Researcher: Our target is a bacterial protein annotated as "Pathogenicity locus", possibly a single domain of it, and the binder is a nanobody.

Target sequence: MSDLQKIPGIGKSIEQDLFHIGINCIDDLKGKDPELLFIKSCDYKGYQEDRCLLYVFRLAVYYAENEKRDSNKLKWWYWKDYE

Starting nanobody: EVQLVESGGGLVQPGGSLRLSCAASGRSLSSSTSAWYRQAPGKGRELVAGISSGGRTLYADSVKGRFTISRDNAKNTLYLQMNSLRPEDTAVYYCAALFLRLKGIDTGIEGYWDYWGQGTLVTVSS

Co-folded model of the target and the binder:
Amino acid sequence: MSDLQKIPGIGKSIEQDLFHIGINCIDDLKGKDPELLFIKSCDYKGYQEDRCLLYVFRLAVYYAENEKRDSNKLKWWYWKDYE
Amino acid sequence: EVQLVESGGGLVQPGGSLRLSCAASGRSLSSSTSAWYRQAPGKGRELVAGISSGGRTLYADSVKGRFTISRDNAKNTLYLQMNSLRPEDTAVYYCAALFLRLKGIDTGIEGYWDYWGQGTLVTVSS
């Protein structure tokens, strides 16, 4: 079964979003670009997603690529735009 | 105010090439996620190619190996190089950009989402 829900901010709905764009587990997120994942998800749904989804995708890629994790970076609002 | 203007469409024979341009004004594309979409007659709009702010690219399976997306930051222009064109590539092509900067606050409330151009028609026919 999918381990994606271990990532903070990822529940059943976002897990399904990730399945639809070919991400089936945490390992599939390594090396991925969160911006491209976001536009793929928007394309699949046929409409523009809430920007919070992009922030969660940034968290998700960070989570997958790092075994040692800063607790502040495990909050999706940490991943809002760089300003 | 952000504007995106596509150009370069036209009539081309199967196997031919075209390069589409999308000139942006109002905001720099260097910090945006940008994409090309297309809409064939009677069909929905579909993603053709995307390029992230960091320069990574993705392509629809139907165009992989034939189309190349690129961005010239100095000219603030997005390009789509289309080679080995086929009749099924006939569509109106649109550029889109997602500008991810916020007004300097962490709420995200005035982030900018996709802007769209007016489209440029590509017809592939013998």
């Amino acid at each position: 079964m999918s381990d994606l829900q271990k990532i903070p901010g990822i529940g059943k709905s976002i897990e399904q979003d990730l399945f639809h764009i070919g991400i089936n587990c945490i390992d599939d997120l390594k090396g991925k670009d969160p911006e491209l994942l976001f536009i793929k998800s928007c394309d699949y749904k046929g409409y523009q997603e809430d920007r919070c989804l992009l922030y969660v995708f940034r968290l998700a890629v960070y989570y997958a690529e790092n075994e040692k994790r800063d607790s502040n970076k495990l909050k999706w609002w940490y991943w809002k735009d760089y300003e | 105010e952000v504007q995106l203007v596509e150009s370069g469409g036209g009539l081309v024979q199967p196997g031919g090439s075209l390069r589409l341009s999308c000139a942006a004004s109002g905001r720099s594309l260097s910090s945006s996620t940008s994409a090309w979409y297309r809409q064939a007659p009677g069909k929905g709009r579909e993603l053709v190619a995307g390029i992230s702010s960091g320069g990574r690219t993705l392509y629809a399976d139907s165009v992989k190996g034939r189309f190349t997306i690129s961005r010239d930051n100095a000219k603030n222009t997005l390009y789509l190089q289309m080679n080995s064109l086929r009749p099924e590539d006939t569509a109106v092509y649109y550029c889109a950009a997602l500008f991810l900067r916020l007004k300097g606050i962490d709420t995200g409330i005035e982030g900018y989402w996709d802007y769209w151009g007016q489209g440029t028609l590509v017809t592939v026919s013998s």

Where does it sit?

Modeller: On a largely acidic surface of helices and loops, where target Asp33, Glu35 and Asp43 lie around the hydrophobic Leu36 and Ile39. The nanobody's CDR1 and CDR2 loops and framework Leu47 cover that patch, while CDR3 reaches target Gln48 and Asp81. Numbering is sequential along each chain, not by an antibody scheme. Nothing here is measured; structures and binding effects alike are computed.

Researcher: Thr33 in CDR1 hydrogen-bonds to target Glu35 and rests against it and Ile39. Is the Thr33Arg variant a stronger binder?

Modeller: No, it is predicted to be far weaker, so the start remains the parent, our best design so far. No reliable placement emerges. Arginine could complement glutamate's charge, but probably lacks room here.

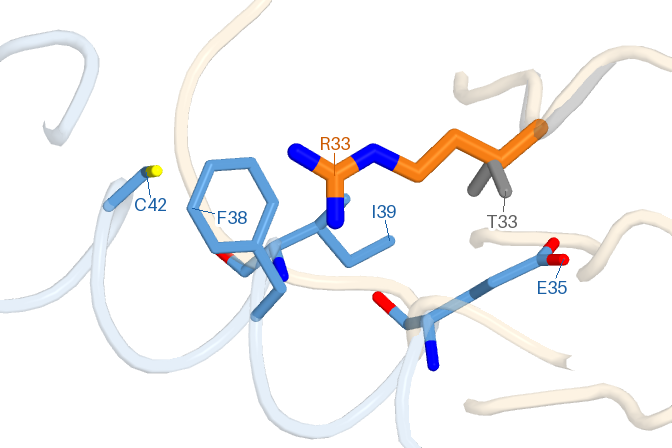
Thr33Arg overlaid on the parent's pose near target Glu35 and Ile39, with the old side chain gray, the new orange and target residues blue. Each close-up shows one of several predicted models, with close polar atoms joined by dashes; the text counts only contacts that most of the models share.

Researcher: Tyr112 in CDR3 only grazes target Arg51. Is the Tyr112Ala variant predicted to bind more strongly?

Modeller: Yes, it appears to, and it becomes the parent. Ala112 sits against target Phe38 and Glu49, forming a backbone-to-backbone hydrogen bond with the latter. Removing the ring may let the main chains approach.

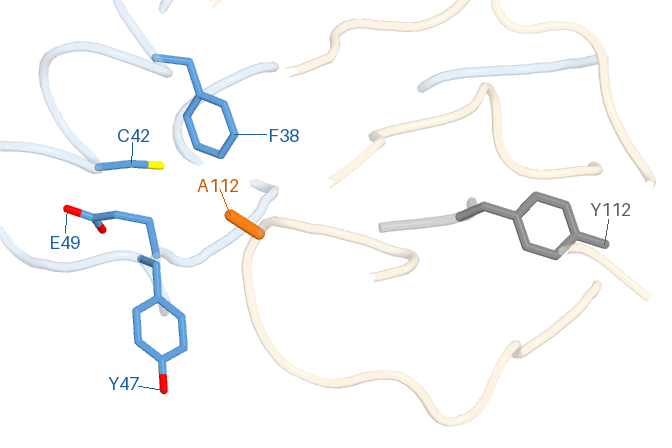
Tyr112Ala near target Phe38 and Glu49, with the old binder overlaid on the new pose.

Researcher: In CDR2, Ser53 hydrogen-bonds to target Glu35 through backbone and side chain, while Arg56 bonds to target Gly31's backbone and touches Asp33. In what direction, if any, would Ser53Asn with Arg56Ile move binding?

Modeller: Sharply downward, by prediction, and the parent stays. The binding arrangement becomes uncertain. Disrupted hydrogen bonds are a plausible cause, though either change could be responsible.

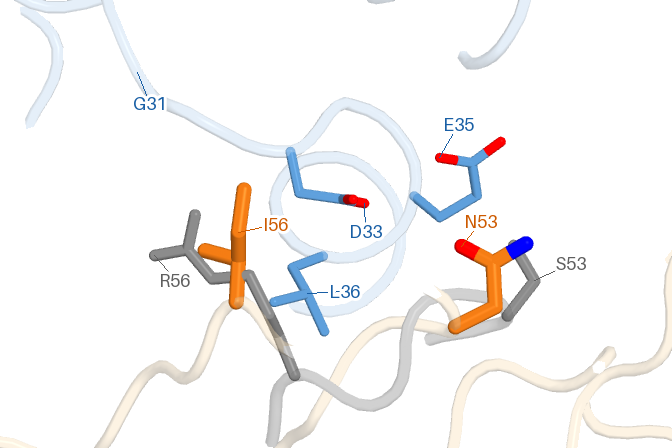
Ser53Asn and Arg56Ile near target Gly31, Asp33 and Glu35.

Researcher: In CDR3, Leu100 touches target Asp81, and Arg101 lies against the similarly charged target Arg51. Could Leu100Asp with Arg101His weaken the interaction?

Modeller: Yes, it is expected to weaken it greatly, so neither is kept. There is no dependable pose. Repulsion between the new aspartate and target Asp81 might outweigh any relief from removing the arginine, but the effects are not separated.

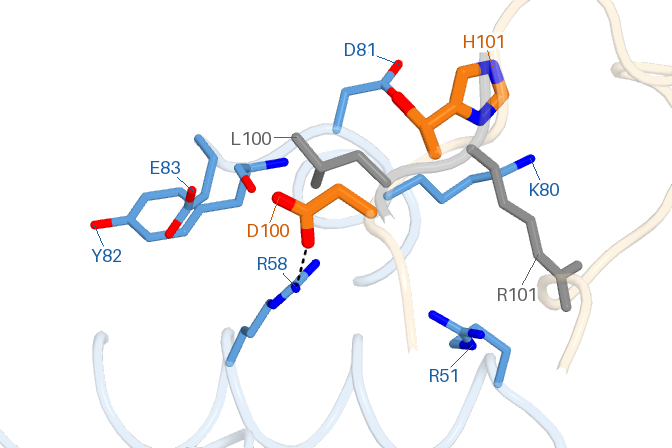
Leu100Asp and Arg101His near target Arg51, Asp81 and Glu83.

Researcher: Binder Gly108 has no steady contact, and Trp113 currently leans on target Ile39 and Tyr47. Would a variant with Gly108Phe and Trp113Phe outcompete the parent?

Modeller: No, the prediction is that it would lose heavily, and we drop it. Its position on the target is unresolved. Replacing glycine could distort CDR3, or the smaller ring at 113 could fit less well.

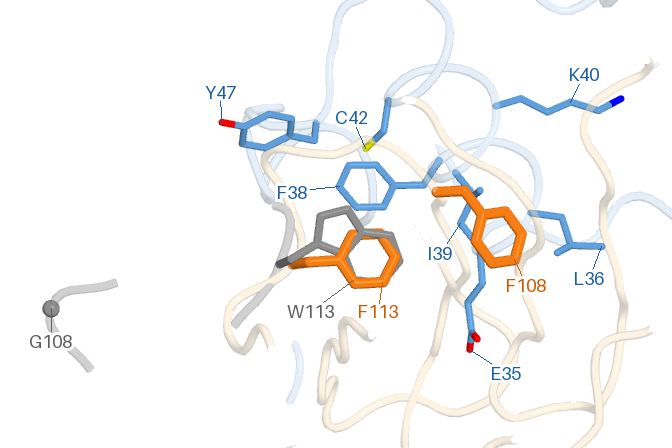
Gly108Phe and Trp113Phe overlaid on the parent's pose near target Phe38, Ile39 and Tyr47.

Researcher: Gly50 in CDR2 just brushes target Ile39. How's binding affected by Gly50Leu?

Modeller: Very negatively, as modelled, so glycine stays. No convincing complex forms. Leucine suits isoleucine chemically, which suggests the obstacle is space.

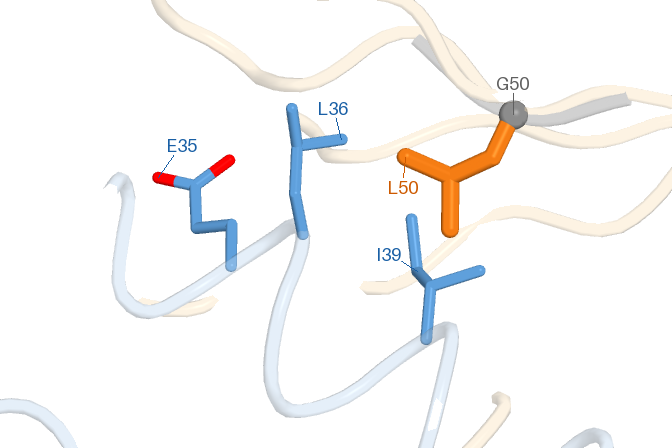
Gly50Leu overlaid on the parent's pose near target Glu35, Leu36 and Ile39.

Researcher: Binder Lys103 rests on target Tyr82, and Trp113 still meets target Ile39 and Tyr47. Is the variant with Lys103Val and Trp113Val a stronger binder?

Modeller: No, it is computed to be much weaker, and the parent stands. Its placement is unclear. Short, branched valines may not reach the same surfaces, though neither can be blamed individually.

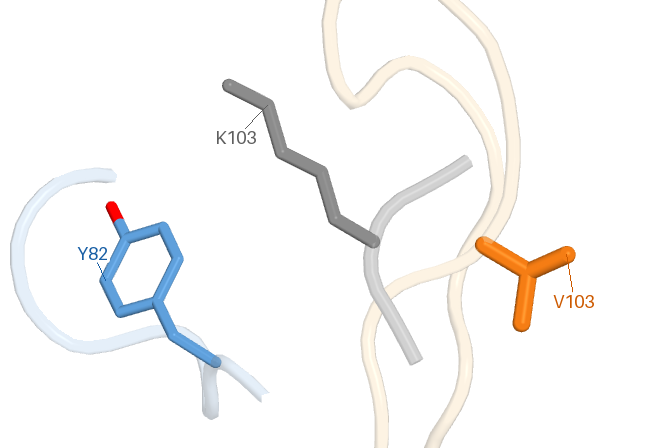
Lys103Val beside target Tyr82.

Researcher: Binder Ser53 bonds to target Glu35, and binder Phe99's backbone to target Arg51. Is Ser53Lys with Phe99Ala predicted to bind more strongly?

Modeller: No, it appears to bind more weakly in the prediction, so both are discarded. Without a trustworthy pose, I can only suggest that lysine overreaches serine's spot, or that alanine leaves CDR3 less supported.

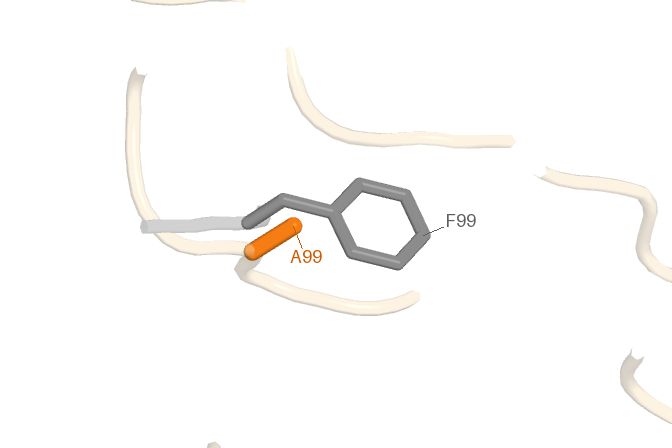
Phe99Ala, with no target residue near enough to draw.

Researcher: Binder Leu100 touches target Asp81, while Glu110 has no lasting partner. Which way, if any, would Leu100Pro with Glu110Ser move binding?

Modeller: Upward, by prediction, and both join the parent. Pro100 meets target Asp81 and Glu83, while Ser110 stays unengaged. Binder Ser31 gains a hydrogen bond to target Glu83, Leu58 reaches target Lys40, and Arg101 pairs backbones with target Asp81. Proline may set the loop's shape, and losing a negative charge may help near an acidic surface; the credit belongs to the pair.

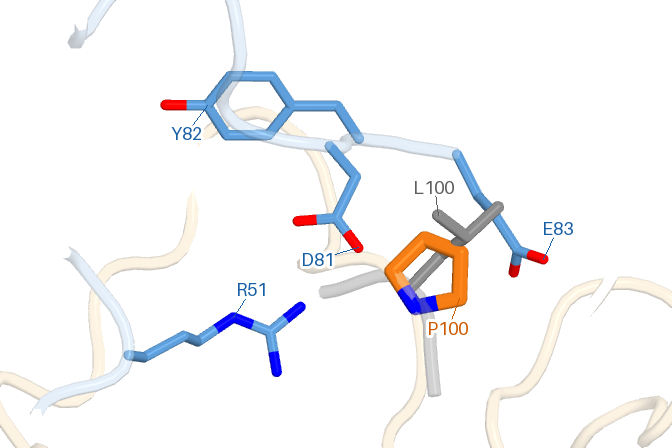
Leu100Pro near target Asp81, Tyr82 and Glu83.

Researcher: Arg27 in CDR1 now forms a salt bridge with target Glu83, and binder Lys103 lies on target Tyr82. Could Arg27Asn with Lys103Val weaken the interaction?

Modeller: Yes, weakening is expected, so the parent is unchanged. Val103 still touches Tyr82, but Asn27 has no stable contact. Binder Ser31 and Pro100 lose their links to Glu83, and Arg101 its backbone bond to target Asp81. The salt bridge may help hold the target's tail, though valine could contribute to the loss.

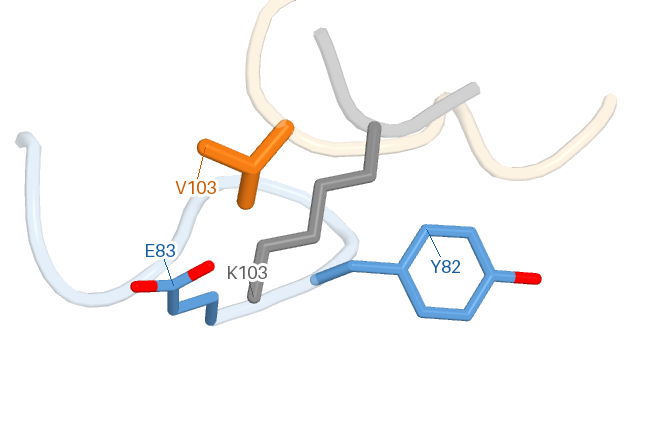
Lys103Val near target Tyr82 and Glu83.

Researcher: Binder Leu98 contacts target Phe38 and Arg51. Binder Arg101 touches target Arg51 and Tyr82 and pairs backbones with Asp81 and Glu83. Would Leu98Tyr with Arg101Asp outcompete the parent?

Modeller: No, as modelled it would plausibly lose, and it is set aside. Tyr98 meets target Arg51 and Leu54 and hydrogen-bonds to Asp81, but leaves Phe38. Asp101 keeps only the backbone bond to Glu83. Those losses may outweigh ending the repulsion between the arginines.

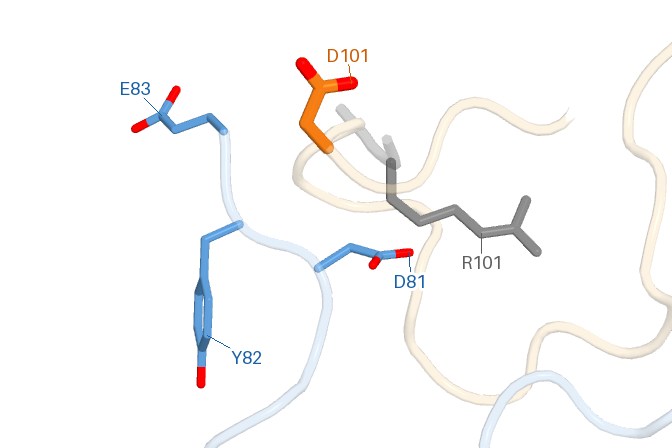
Arg101Asp near target Asp81, Tyr82 and Glu83, with the old binder overlaid on the new pose.

Researcher: Binder Arg27 has that bridge to target Glu83. Ser52 in CDR2 hydrogen-bonds to target Asp33 and nestles against Glu35 and Leu36. How's binding affected by Arg27Tyr with Ser52Lys?

Modeller: Negatively, by a large predicted margin, so neither carries forward. No pose is credible. Tyrosine cannot form the salt bridge, and lysine may crowd serine's niche.

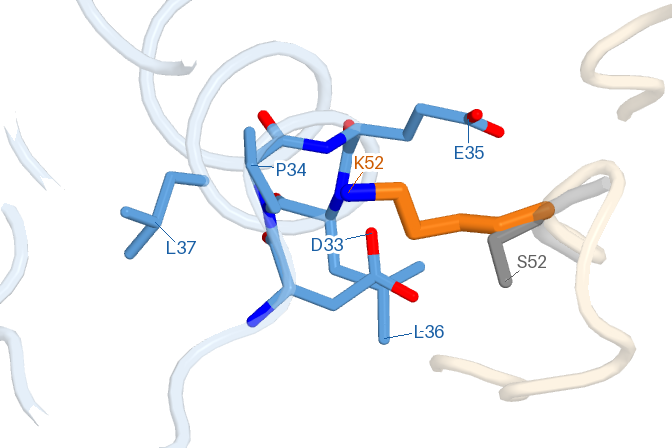
Ser52Lys overlaid on the parent's pose near target Asp33, Glu35 and Leu36.

Researcher: Binder Ser31 bonds to target Glu83, and Ser52 to target Asp33. Is the variant with Ser31His and Ser52Met a stronger binder?

Modeller: No, its predicted binding is far weaker, and both serines stay. The nanobody docks differently, with His31 lacking a steady partner and Met52 against target Asp43. Both longer replacements at 52 fit the idea of a tight space, although each comes with another change.

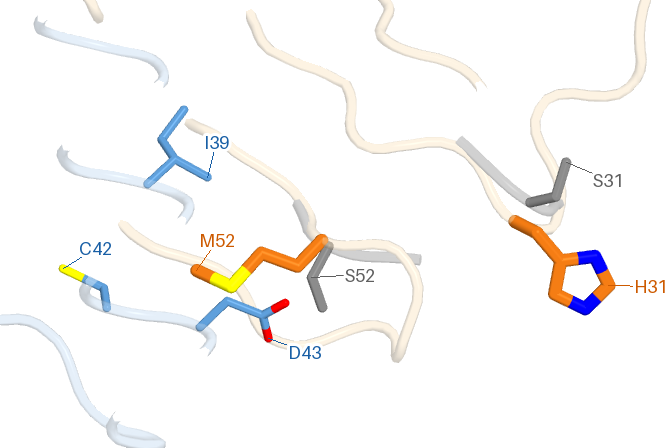
Ser31His and Ser52Met with target Ile39, Cys42 and Asp43, the old binder overlaid on the new pose.

Researcher: In CDR3, Ile105 makes no consistent contact, and Trp113 rests on target Ile39. Is Ile105Asp with Trp113Leu predicted to bind more strongly?

Modeller: Yes, it appears to, making this the parent. Asp105 skims target Tyr82, and Leu113 skims Ile39. Binder Asp106 gains a hydrogen bond to Tyr82, while Leu58 leaves target Lys40. The new bond may help, but these contacts explain little. Tryptophan is evidently dispensable here, so the earlier losses may reflect the accompanying changes or the particular replacements.

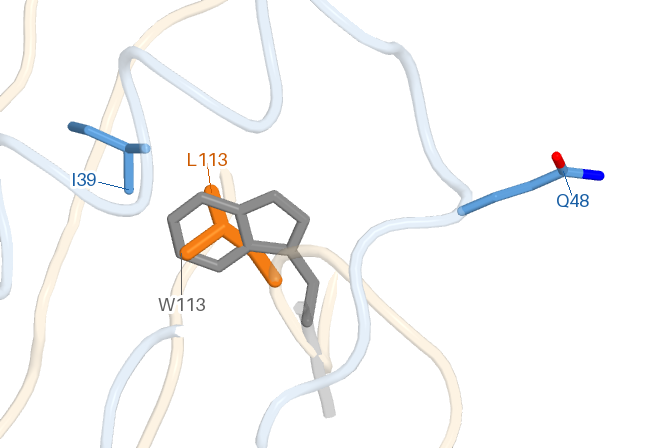
Trp113Leu near target Ile39 and Gln48.

Researcher: Binder Gly111 pairs backbones with target Glu49, and Asp114 forms a salt bridge with target Arg51. In what direction would Gly111Tyr with Asp114Tyr move binding, if at all?

Modeller: Upward, as computed, and both are kept. Both tyrosines lie against target Gln48. Binder Leu58 regains target Lys40, Pro100 reaches target Tyr82, and Lys103 pairs backbones with target Glu83. Binder Leu98 and Arg101 leave Arg51. Broader packing and less repulsion between the arginines may repay the lost polar bonds.

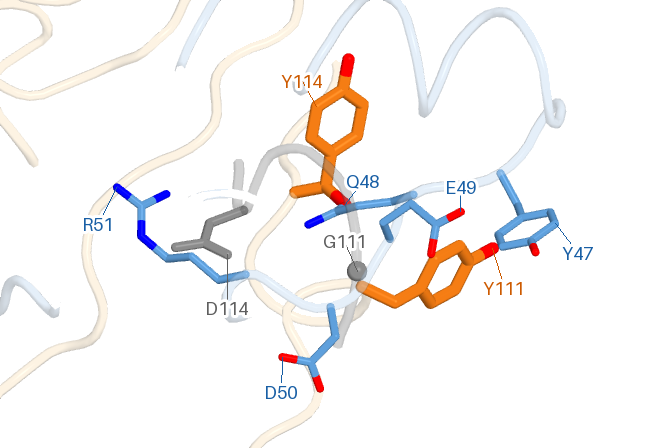
Gly111Tyr and Asp114Tyr near target Gln48, Glu49 and Arg51.

Researcher: Binder Gly108 still has no regular contact. Could Gly108Pro weaken the interaction?

Modeller: Yes, it likely does in the prediction, so glycine remains. Pro108 finds no steady partner either, and binder Leu58 loses target Lys40. The loop may need glycine's flexibility, which would also fit the variant containing Gly108Phe.

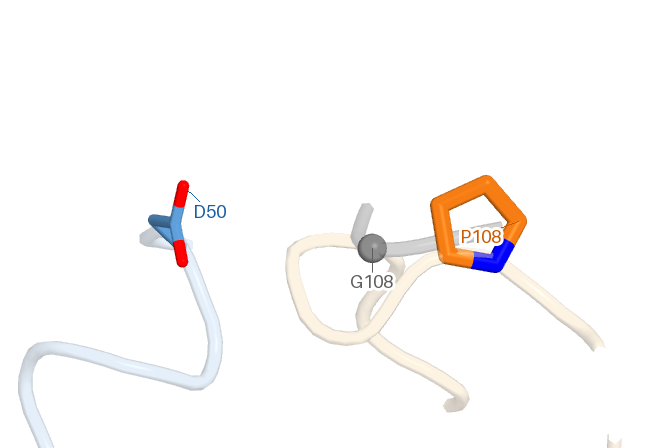
Gly108Pro near target Asp50.

Researcher: Which design is best overall?

Modeller: The one carrying Leu100Pro, Ile105Asp, Glu110Ser, Gly111Tyr, Tyr112Ala, Trp113Leu and Asp114Tyr, all in CDR3. It is predicted to bind far better than the start, with a confidently modelled interface.

Its sequence: EVQLVESGGGLVQPGGSLRLSCAASGRSLSSSTSAWYRQAPGKGRELVAGISSGGRTLYADSVKGRFTISRDNAKNTLYLQMNSLRPEDTAVYYCAALFPRLKGDDTGISYALYYWGQGTLVTVSS

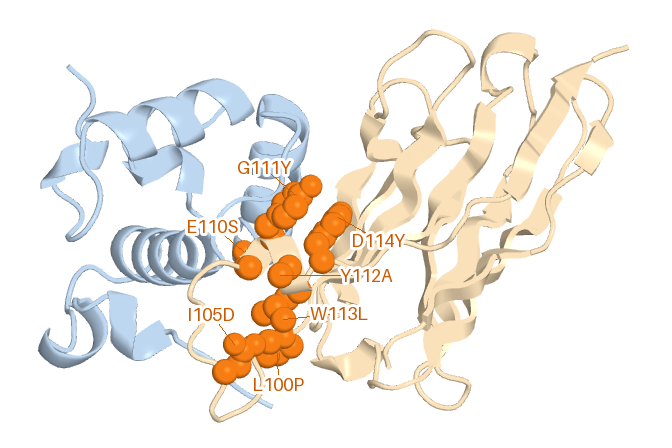
The final complex, with the target pale blue, the binder pale orange and side chains differing from the start as orange spheres.

Researcher: What does this target want from a binder?

Modeller: Around target Asp33 and Glu35, the predictions favor small hydrogen-bonding side chains: binder Thr33, Ser52 and Ser53, with Arg56 alongside. Hydrophobic binder Leu47 and Leu58 cover target Ile39, and Leu98 covers target Phe38.

At the target's tail, Asp81 to Glu83, they favor a positive charge at binder 27, a hydroxyl at 31, and a CDR3 with Pro100 whose Arg101 and Lys103 rest on target Tyr82 and pair backbones with Glu83. Further along, they favor a small residue at binder 112 and tyrosines at 111 and 114 against target Gln48. Among the gains, only Tyr112Ala is isolated.

They argue against bulk at binder 33 and 50 and proline at 108. Less certainly, since the changes come in pairs, they disfavor longer side chains at 52 and 53, aspartate at 100 or 101, and losing Arg27. Even on this acidic surface, added positive charge seems no substitute for a side chain that fits.